# Mutating a minibinder against a Methylobacter YqcC family protein

Target, a YqcC family protein from Methylobacter: MVCDKRQRIAELLFDVEVQLRRLNYWQVTVPSIEALSSGLPFSCDTLTFPQWLQFIFLPKMHNLIECSAPLPTACAITPYAKEYFKRTDAGVQTLLAHLNEIDTLLTDL

Starting design, an 84-residue minibinder: SRLSPEQRLIYLNGLLPIMGLKAPPEELERIFREILEVAREVSPKQLERAERNVRIFREVARKAKNPEEFARLYIEKGEEEANQ

The site on the target includes a helical stretch from Ile33 to Ser37 and a loop from Ser38 to Asp45. It continues across helical residues Trp52, Phe57, Pro59, Lys60 and Asn63, a loop from Pro72 to Ala76, and a helix bearing Pro79, Tyr80 and Glu83.

All structures and outcomes here are computed predictions, and none comes from an assay. The starting design, which has no reliable modelled placement on the target, is the first running best.

## 1. L15R/I18V

In binder helix 1, Leu15 becomes a positively charged arginine and Ile18 a shorter valine. Neither has assignable contacts beforehand. The variant scores below the starting design and is dropped. Its placement is also uncertain, so the structure offers no explanation.

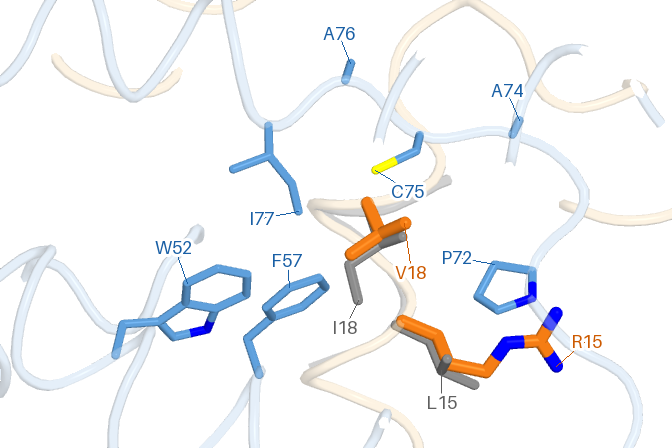
L15R and I18V, with old side chains in gray, new ones in orange and target residues, including Trp52, Phe57 and Pro72, in blue. Each close-up shows one of several predicted models, with close polar atoms joined by dashes; only those that persist from model to model count as bonds in the text.

## 2. R62E

This mutation reverses the charge of binder Arg62 in helix 3, whose contacts are undefined. The ranking is essentially unchanged, and the starting design stays. No dependable binding mode emerges with glutamate either.

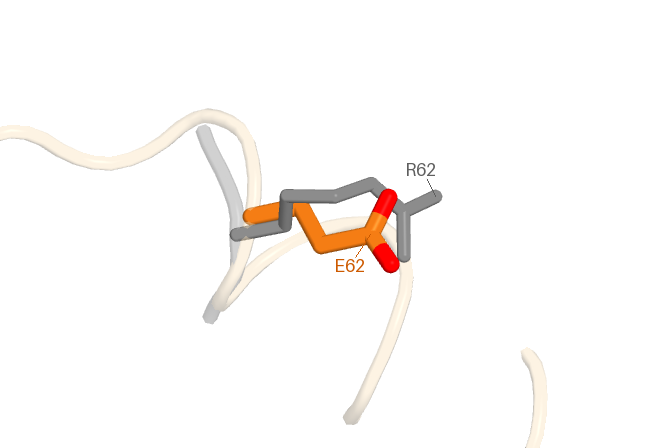
R62E, with the old binder laid onto the new pose and no target residue near enough to draw.

## 3. Y74F/G78F

In binder helix 4, Tyr74 loses its hydroxyl and Gly78 gains an aromatic side chain. Neither has established target partners. The pair ranks lower and is not kept. The complex remains poorly defined, leaving the cause open.

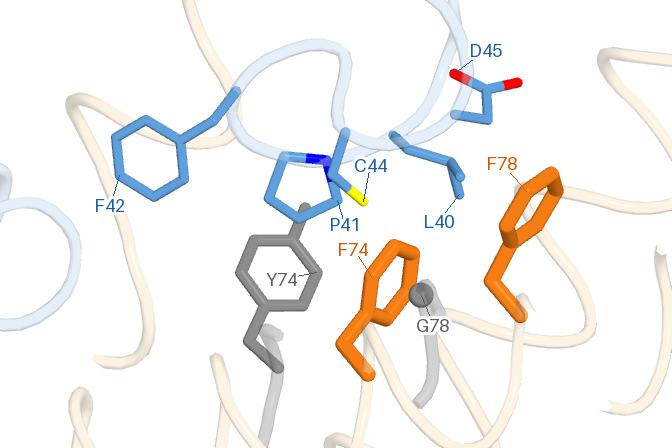
Y74F and G78F, shown with target Leu40, Pro41, Phe42, Cys44 and Asp45.

## 4. Y11F/R49P

Binder Tyr11 in helix 1 becomes phenylalanine, and Arg49 in helix 3 becomes proline. Their earlier contacts are unknown. This variant scores above the starting design and becomes the running best.

The binder now has a credible placement. Its Phe11 rests against target Pro59 and Lys60, while its Pro49 grazes target Ser37 and Gly39. A nonpolar ring plausibly suits the proline ring and the hydrocarbon stem of lysine, but either mutation could account for the gain.

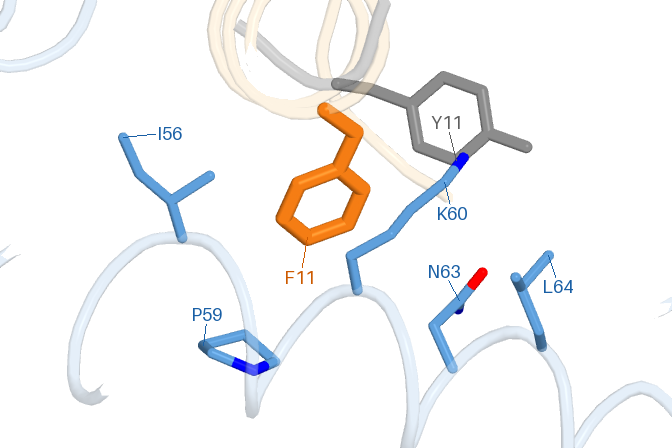
Y11F among target Ile56, Pro59, Lys60, Asn63 and Leu64.

## 5. N13Q

Binder Asn13 in helix 1, in light contact with target Ser37 and Ser38, is lengthened by a methylene group. The variant ranks higher, so Gln13 is carried forward.

The glutamine only brushes target Ser37 and Gly39, but binder Arg52 gains a hydrogen bond to the backbone of target Ser38. The benefit may be indirect, through a shift in how the binder meets this loop.

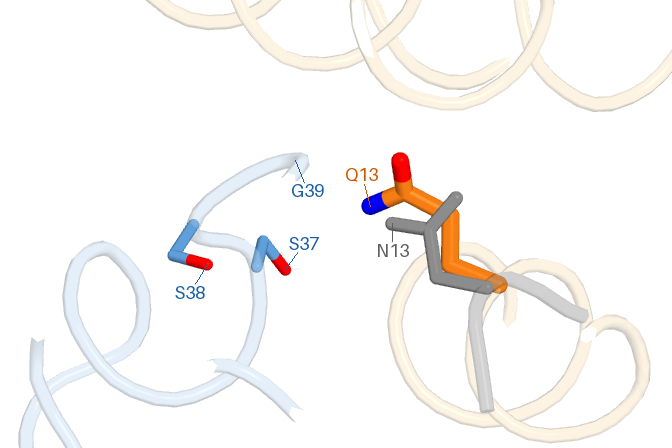
N13Q beside target Ser37, Ser38 and Gly39.

## 6. P17Y

Tyrosine replaces binder Pro17, a helix 1 residue lying against target Phe42. The result scores far below the running best and is discarded. The binder can no longer be placed with confidence. The larger ring may not fit here, or helix 1 may depend on the local shape that proline imposes.

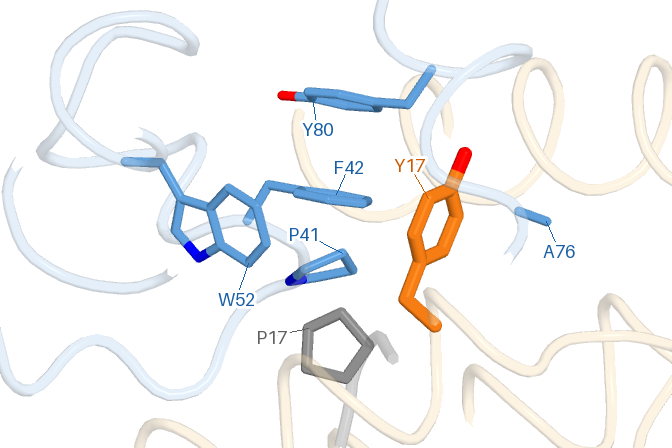
P17Y with target Pro41, Phe42, Trp52, Ala76 and Tyr80.

## 7. Q13S/A71S

Serine replaces both binder Gln13, which skims target Ser37 and Gly39, and binder Ala71 in helix 4, which sits against target Ala76 and Pro79. The variant ranks lower, and neither mutation is kept.

Binder Ser13 has no persistent contact, and Ser71 only grazes the alanine's former partners. Binder Leu9 now meets target Ser37, but binder Arg52 loses its hydrogen bond to target Ser38. Shorter reach at position 13 or a hydroxyl facing a nonpolar patch at 71 could be responsible.

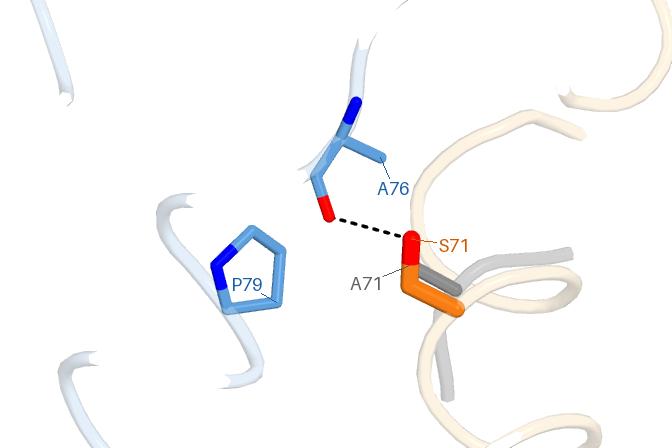
A71S next to target Ala76 and Pro79.

## 8. L15E

Binder Leu15 in helix 1, which leans on target Lys60, becomes glutamate. This variant scores far above the running best and takes its place.

Binder Glu15 keeps the packing and adds a salt bridge to target Lys60. That lysine also gains a hydrogen bond to the backbone of binder Phe11 and contact with binder Ile18, while Phe11 reaches target Asn63. Pairing the charge probably organizes this patch. It appears to outweigh the loss of binder Ile10's contact with target Ile33 and of binder Arg52's hydrogen bond to target Ser38.

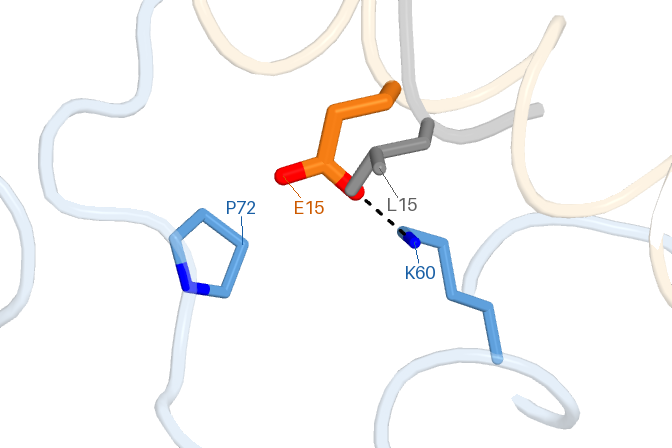
L15E with target Lys60 and Pro72.

## 9. F11L

Binder Phe11 contacts target Pro59, Lys60 and Asn63, and its backbone hydrogen-bonds to the lysine. With leucine in its place the design ranks lower, so phenylalanine stays.

Leucine still meets target Pro59 and Lys60 but loses Asn63 and the hydrogen bond. The backbone bond between binder Ile18 and target Ala76 also disappears. A smaller, branched side chain may seat helix 1 less well than a flat ring.

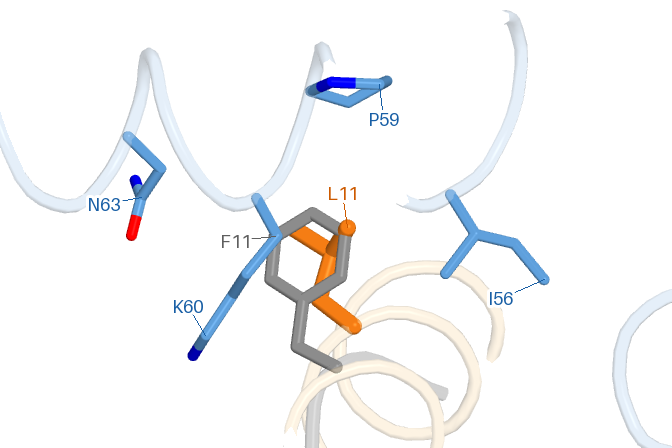
F11L near target Ile56, Pro59, Lys60 and Asn63.

## 10. E15I

Isoleucine replaces binder Glu15, the salt-bridge partner of target Lys60. The variant ranks far lower and is set aside.

Binder Ile15 touches target Lys60 and Pro72 but cannot pair with a charge. The lysine also loses its hydrogen bond to binder Phe11 and its contact with binder Ile18. Since both leucine and isoleucine trail glutamate, nonpolar contact seems a poor substitute for the negative charge.

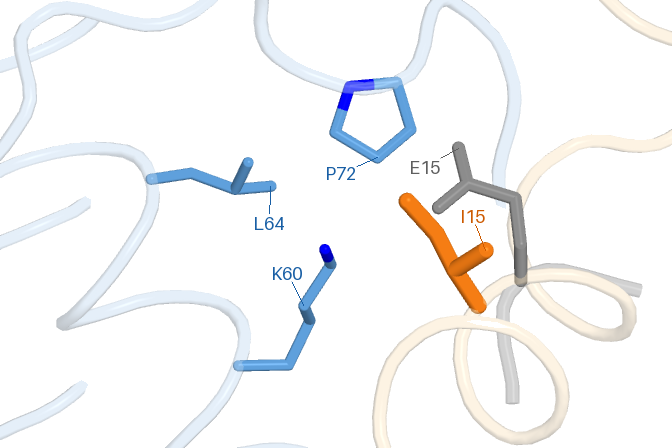
E15I with target Lys60, Leu64 and Pro72.

## 11. L3D

Binder Leu3, in the loop before helix 1, lies against target Asn63 and is mutated to aspartate. The design scores below the running best, which keeps leucine.

Aspartate scarcely reaches target Asn63, and the hydrogen bond between binder Phe11 and target Lys60 is lost. The short, charged side chain probably gives less support to this edge of the interface.

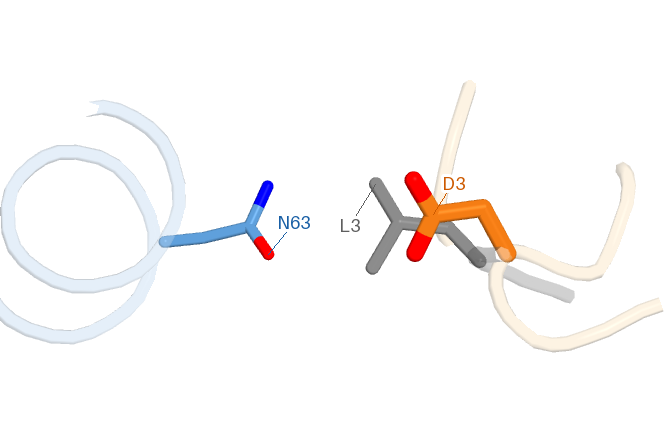
L3D beside target Asn63.

## 12. F11H

Histidine takes the place of binder Phe11, which spans target Pro59, Lys60 and Asn63. This mutation scores far below the running best and is dropped.

Binder His11 retains contact with target Pro59 and Lys60, without the Asn63 contact or the backbone hydrogen bond. Binder Ile18 also loses its packing against target Trp52 and Lys60 and its backbone bond to target Ala76. Aromaticity alone seems insufficient: the position likely needs phenylalanine's size and nonpolar character.

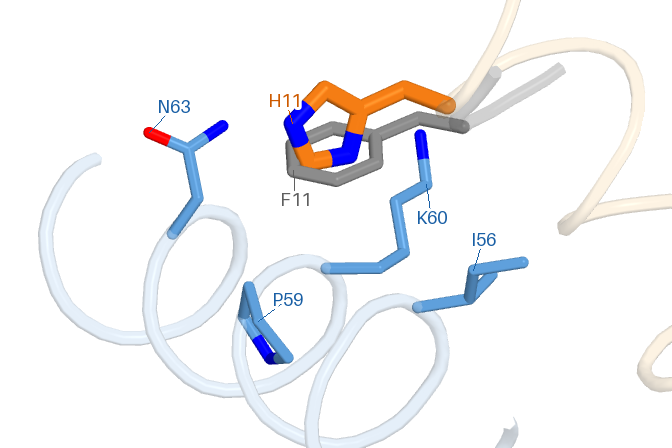
F11H among target Ile56, Pro59, Lys60 and Asn63.

## 13. A23L

Binder Ala23, in the loop after helix 1, makes glancing contact with target Ala74. Enlarging it to leucine gives a variant that ranks far lower, and alanine stays.

Leucine finds no lasting partner. Binder Met19 and Lys22 gain contacts with target Pro72 and Ala74, respectively. However, binder Pro17 leaves target Trp52, and target Lys60 loses binder Ile18 and its hydrogen bond to binder Phe11. The added bulk may reshape the loop and displace helix 1.

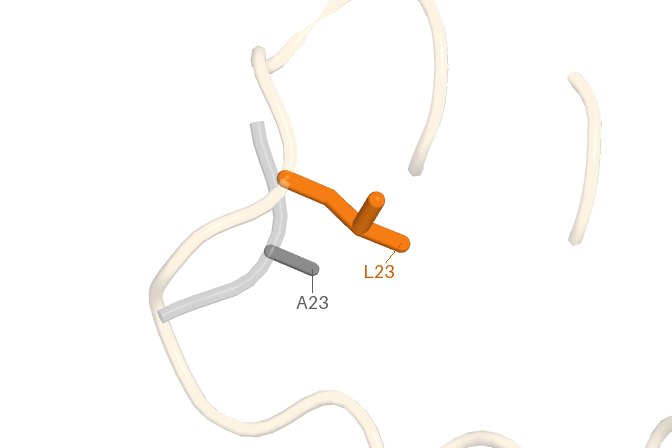
A23L, with the old binder overlaid on the new pose and no target residue close enough to show.

## 14. Q13I/A71V

Binder Gln13, which brushes target Ser37, becomes isoleucine, and binder Ala71, against target Pro79, becomes valine. The pair ranks higher and is the new running best.

Isoleucine now packs against target Ser37, and valine keeps the Pro79 contact. Binder Ile10, Met19 and Lys22 gain contacts with target Ile33, Pro72 and Ala74, respectively, while binder Ile75 leaves target Glu83. The branched nonpolar side chains may improve the fit, though their contributions cannot be separated.

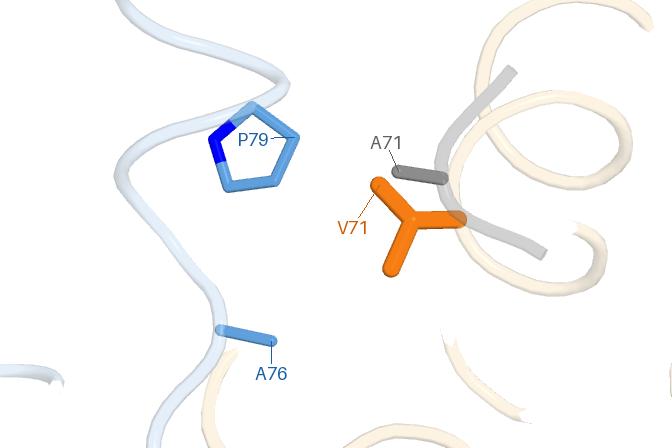
A71V next to target Ala76 and Pro79.

## 15. I13Q/P49K

Binder Ile13, against target Ser37, returns to glutamine. Binder Pro49, loosely touching target Ser37 through Gly39, becomes lysine. The variant scores below the running best and is not carried forward.

Binder Gln13 only skims target Gly39, while binder Lys49 hydrogen-bonds to the backbone of target Ser37. New hydrogen bonds also form to target Thr73 and Cys75, but those from binder Gln46 to target Ser37 and from binder Asn53 to target Ser38 vanish. The additions apparently fail to offset the disturbed contacts, and either mutation may be the cause.

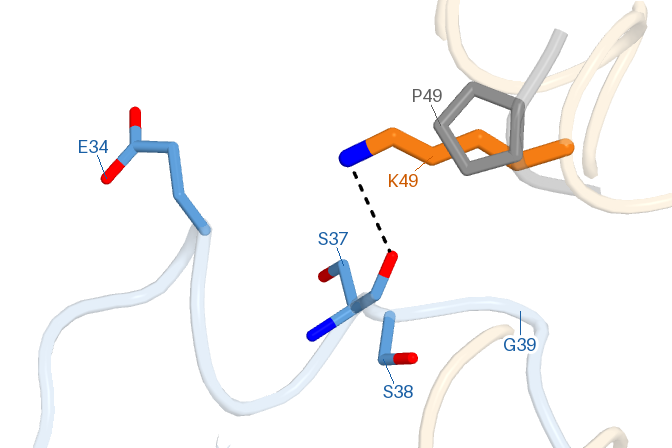
P49K with target Glu34, Ser37, Ser38 and Gly39.

## 16. R52Y

Binder Arg52 in helix 3 lies along target Gly39 and Leu40. A tyrosine here ranks far lower, so arginine is retained.

The ring contacts only target Leu40, and neighboring binder Asn53 loses its backbone-to-backbone hydrogen bond with target Gly39. Flexible arginine probably follows this loop more closely than a rigid ring can.

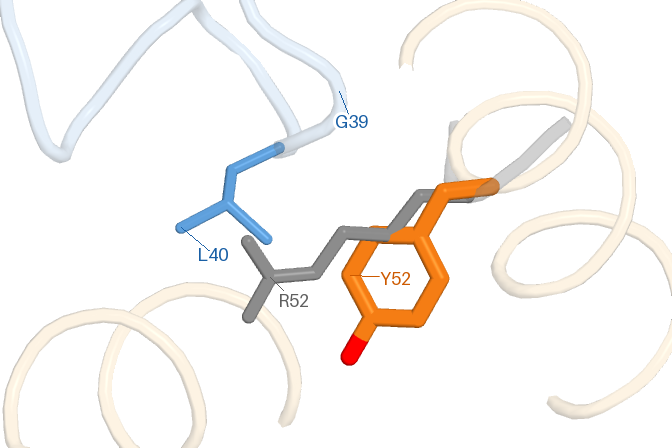
R52Y beside target Gly39 and Leu40.

## 17. M19Y/V71G

Binder Met19 in helix 1, against target Pro72, becomes tyrosine, and binder Val71, against target Pro79, becomes glycine. Together they score far below the running best and are discarded.

Tyrosine keeps the Pro72 contact, whereas glycine has no stable partner. Hydrogen bonds from binder Phe11 to target Lys60 and from binder Asn53 to target Ser38 are lost. Glycine removes packing and may loosen helix 4, but the tyrosine's bulk could also contribute.

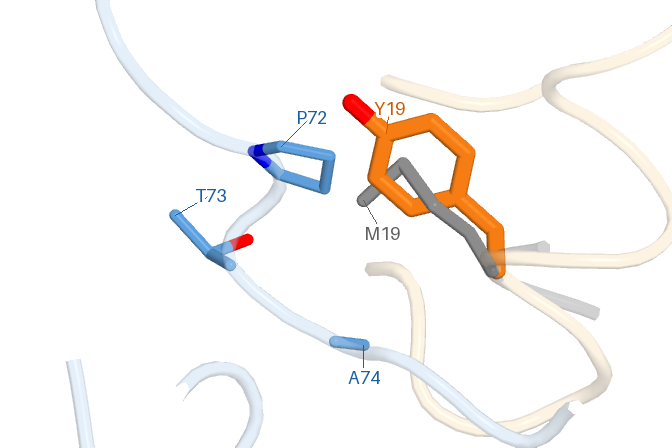
M19Y near target Pro72, Thr73 and Ala74.

## 18. K45R/E81Y

Binder Lys45 in helix 3, with no consistent target contact, becomes arginine. Binder Glu81 in helix 4, against target Leu40, becomes tyrosine. The variant ranks far lower, leaving the running best unchanged.

Arginine likewise finds no partner, and tyrosine still meets target Leu40. Elsewhere, binder Glu68 and Val71 gain contacts with target Pro79 and Tyr80, while binder Ile13, Met19 and Arg52 lose target Ser37, Pro72 and Gly39, respectively. This suggests a shifted binder, although contacts at the mutated positions do not explain the drop.

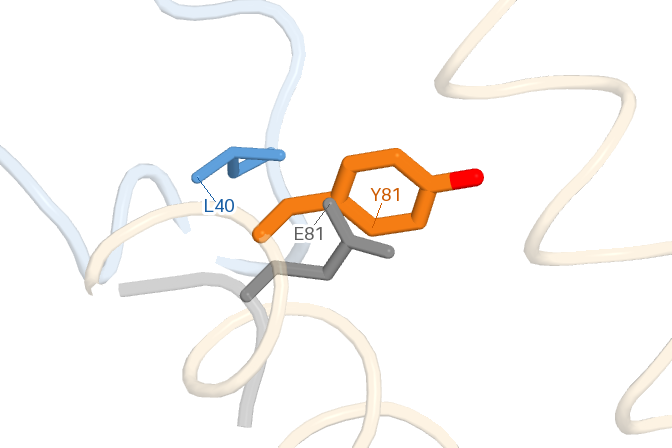
E81Y beside target Leu40.

## The best design and what the predictions favor

The overall best is variant 14, which carries Y11F/N13I/L15E/R49P/A71V relative to the start. It ranks far higher than the starting design, and its interface is predicted with confidence.

Final sequence: SRLSPEQRLIFLIGELPIMGLKAPPEELERIFREILEVAREVSPKQLEPAERNVRIFREVARKAKNPEEFVRLYIEKGEEEANQ

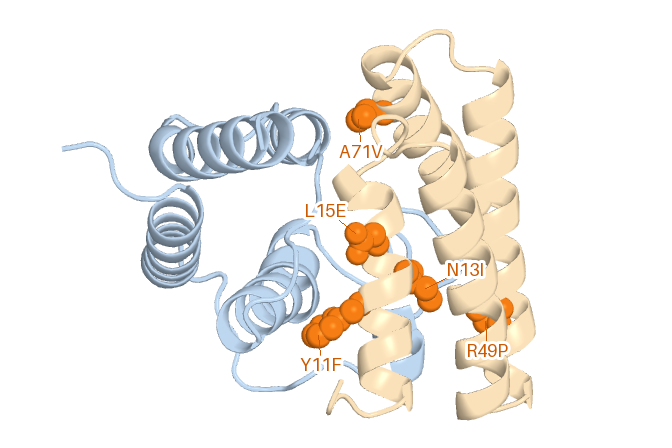
The final complex, with the target in pale blue, the binder in pale orange and side chains that differ from the start as orange spheres.

The predictions favor a binder whose helix 1 gathers around target Lys60. The clearest preferences are a glutamate at binder position 15 to pair with that charge and a phenylalanine at 11 to cover target Pro59, Lys60 and Asn63. Binder Pro17 fits compactly against target Phe42 and Trp52, and binder Leu3 supports the edge. Binder Ile18 packs among target Trp52, Phe57 and Pro72 and bonds to the backbone of target Ala76, although no variant tests it alone.

At the target loop around Gly39, the models favor flexible binder Arg52 alongside the hydrogen bonds of binder Gln46 and Asn53. Branched nonpolar residues at binder positions 13 and 71 suit target Ser37 and Pro79, but the evidence for them, as for binder Pro49, comes from paired mutations.

The predictions disfavor a nonpolar residue at binder position 15, a smaller or more polar one at 11, aspartate at 3, added bulk at 17 or 23, and tyrosine at 52. They also suggest that new peripheral contacts seldom make up for disturbing the interactions at target Lys60 or along target Ser37 to Gly39.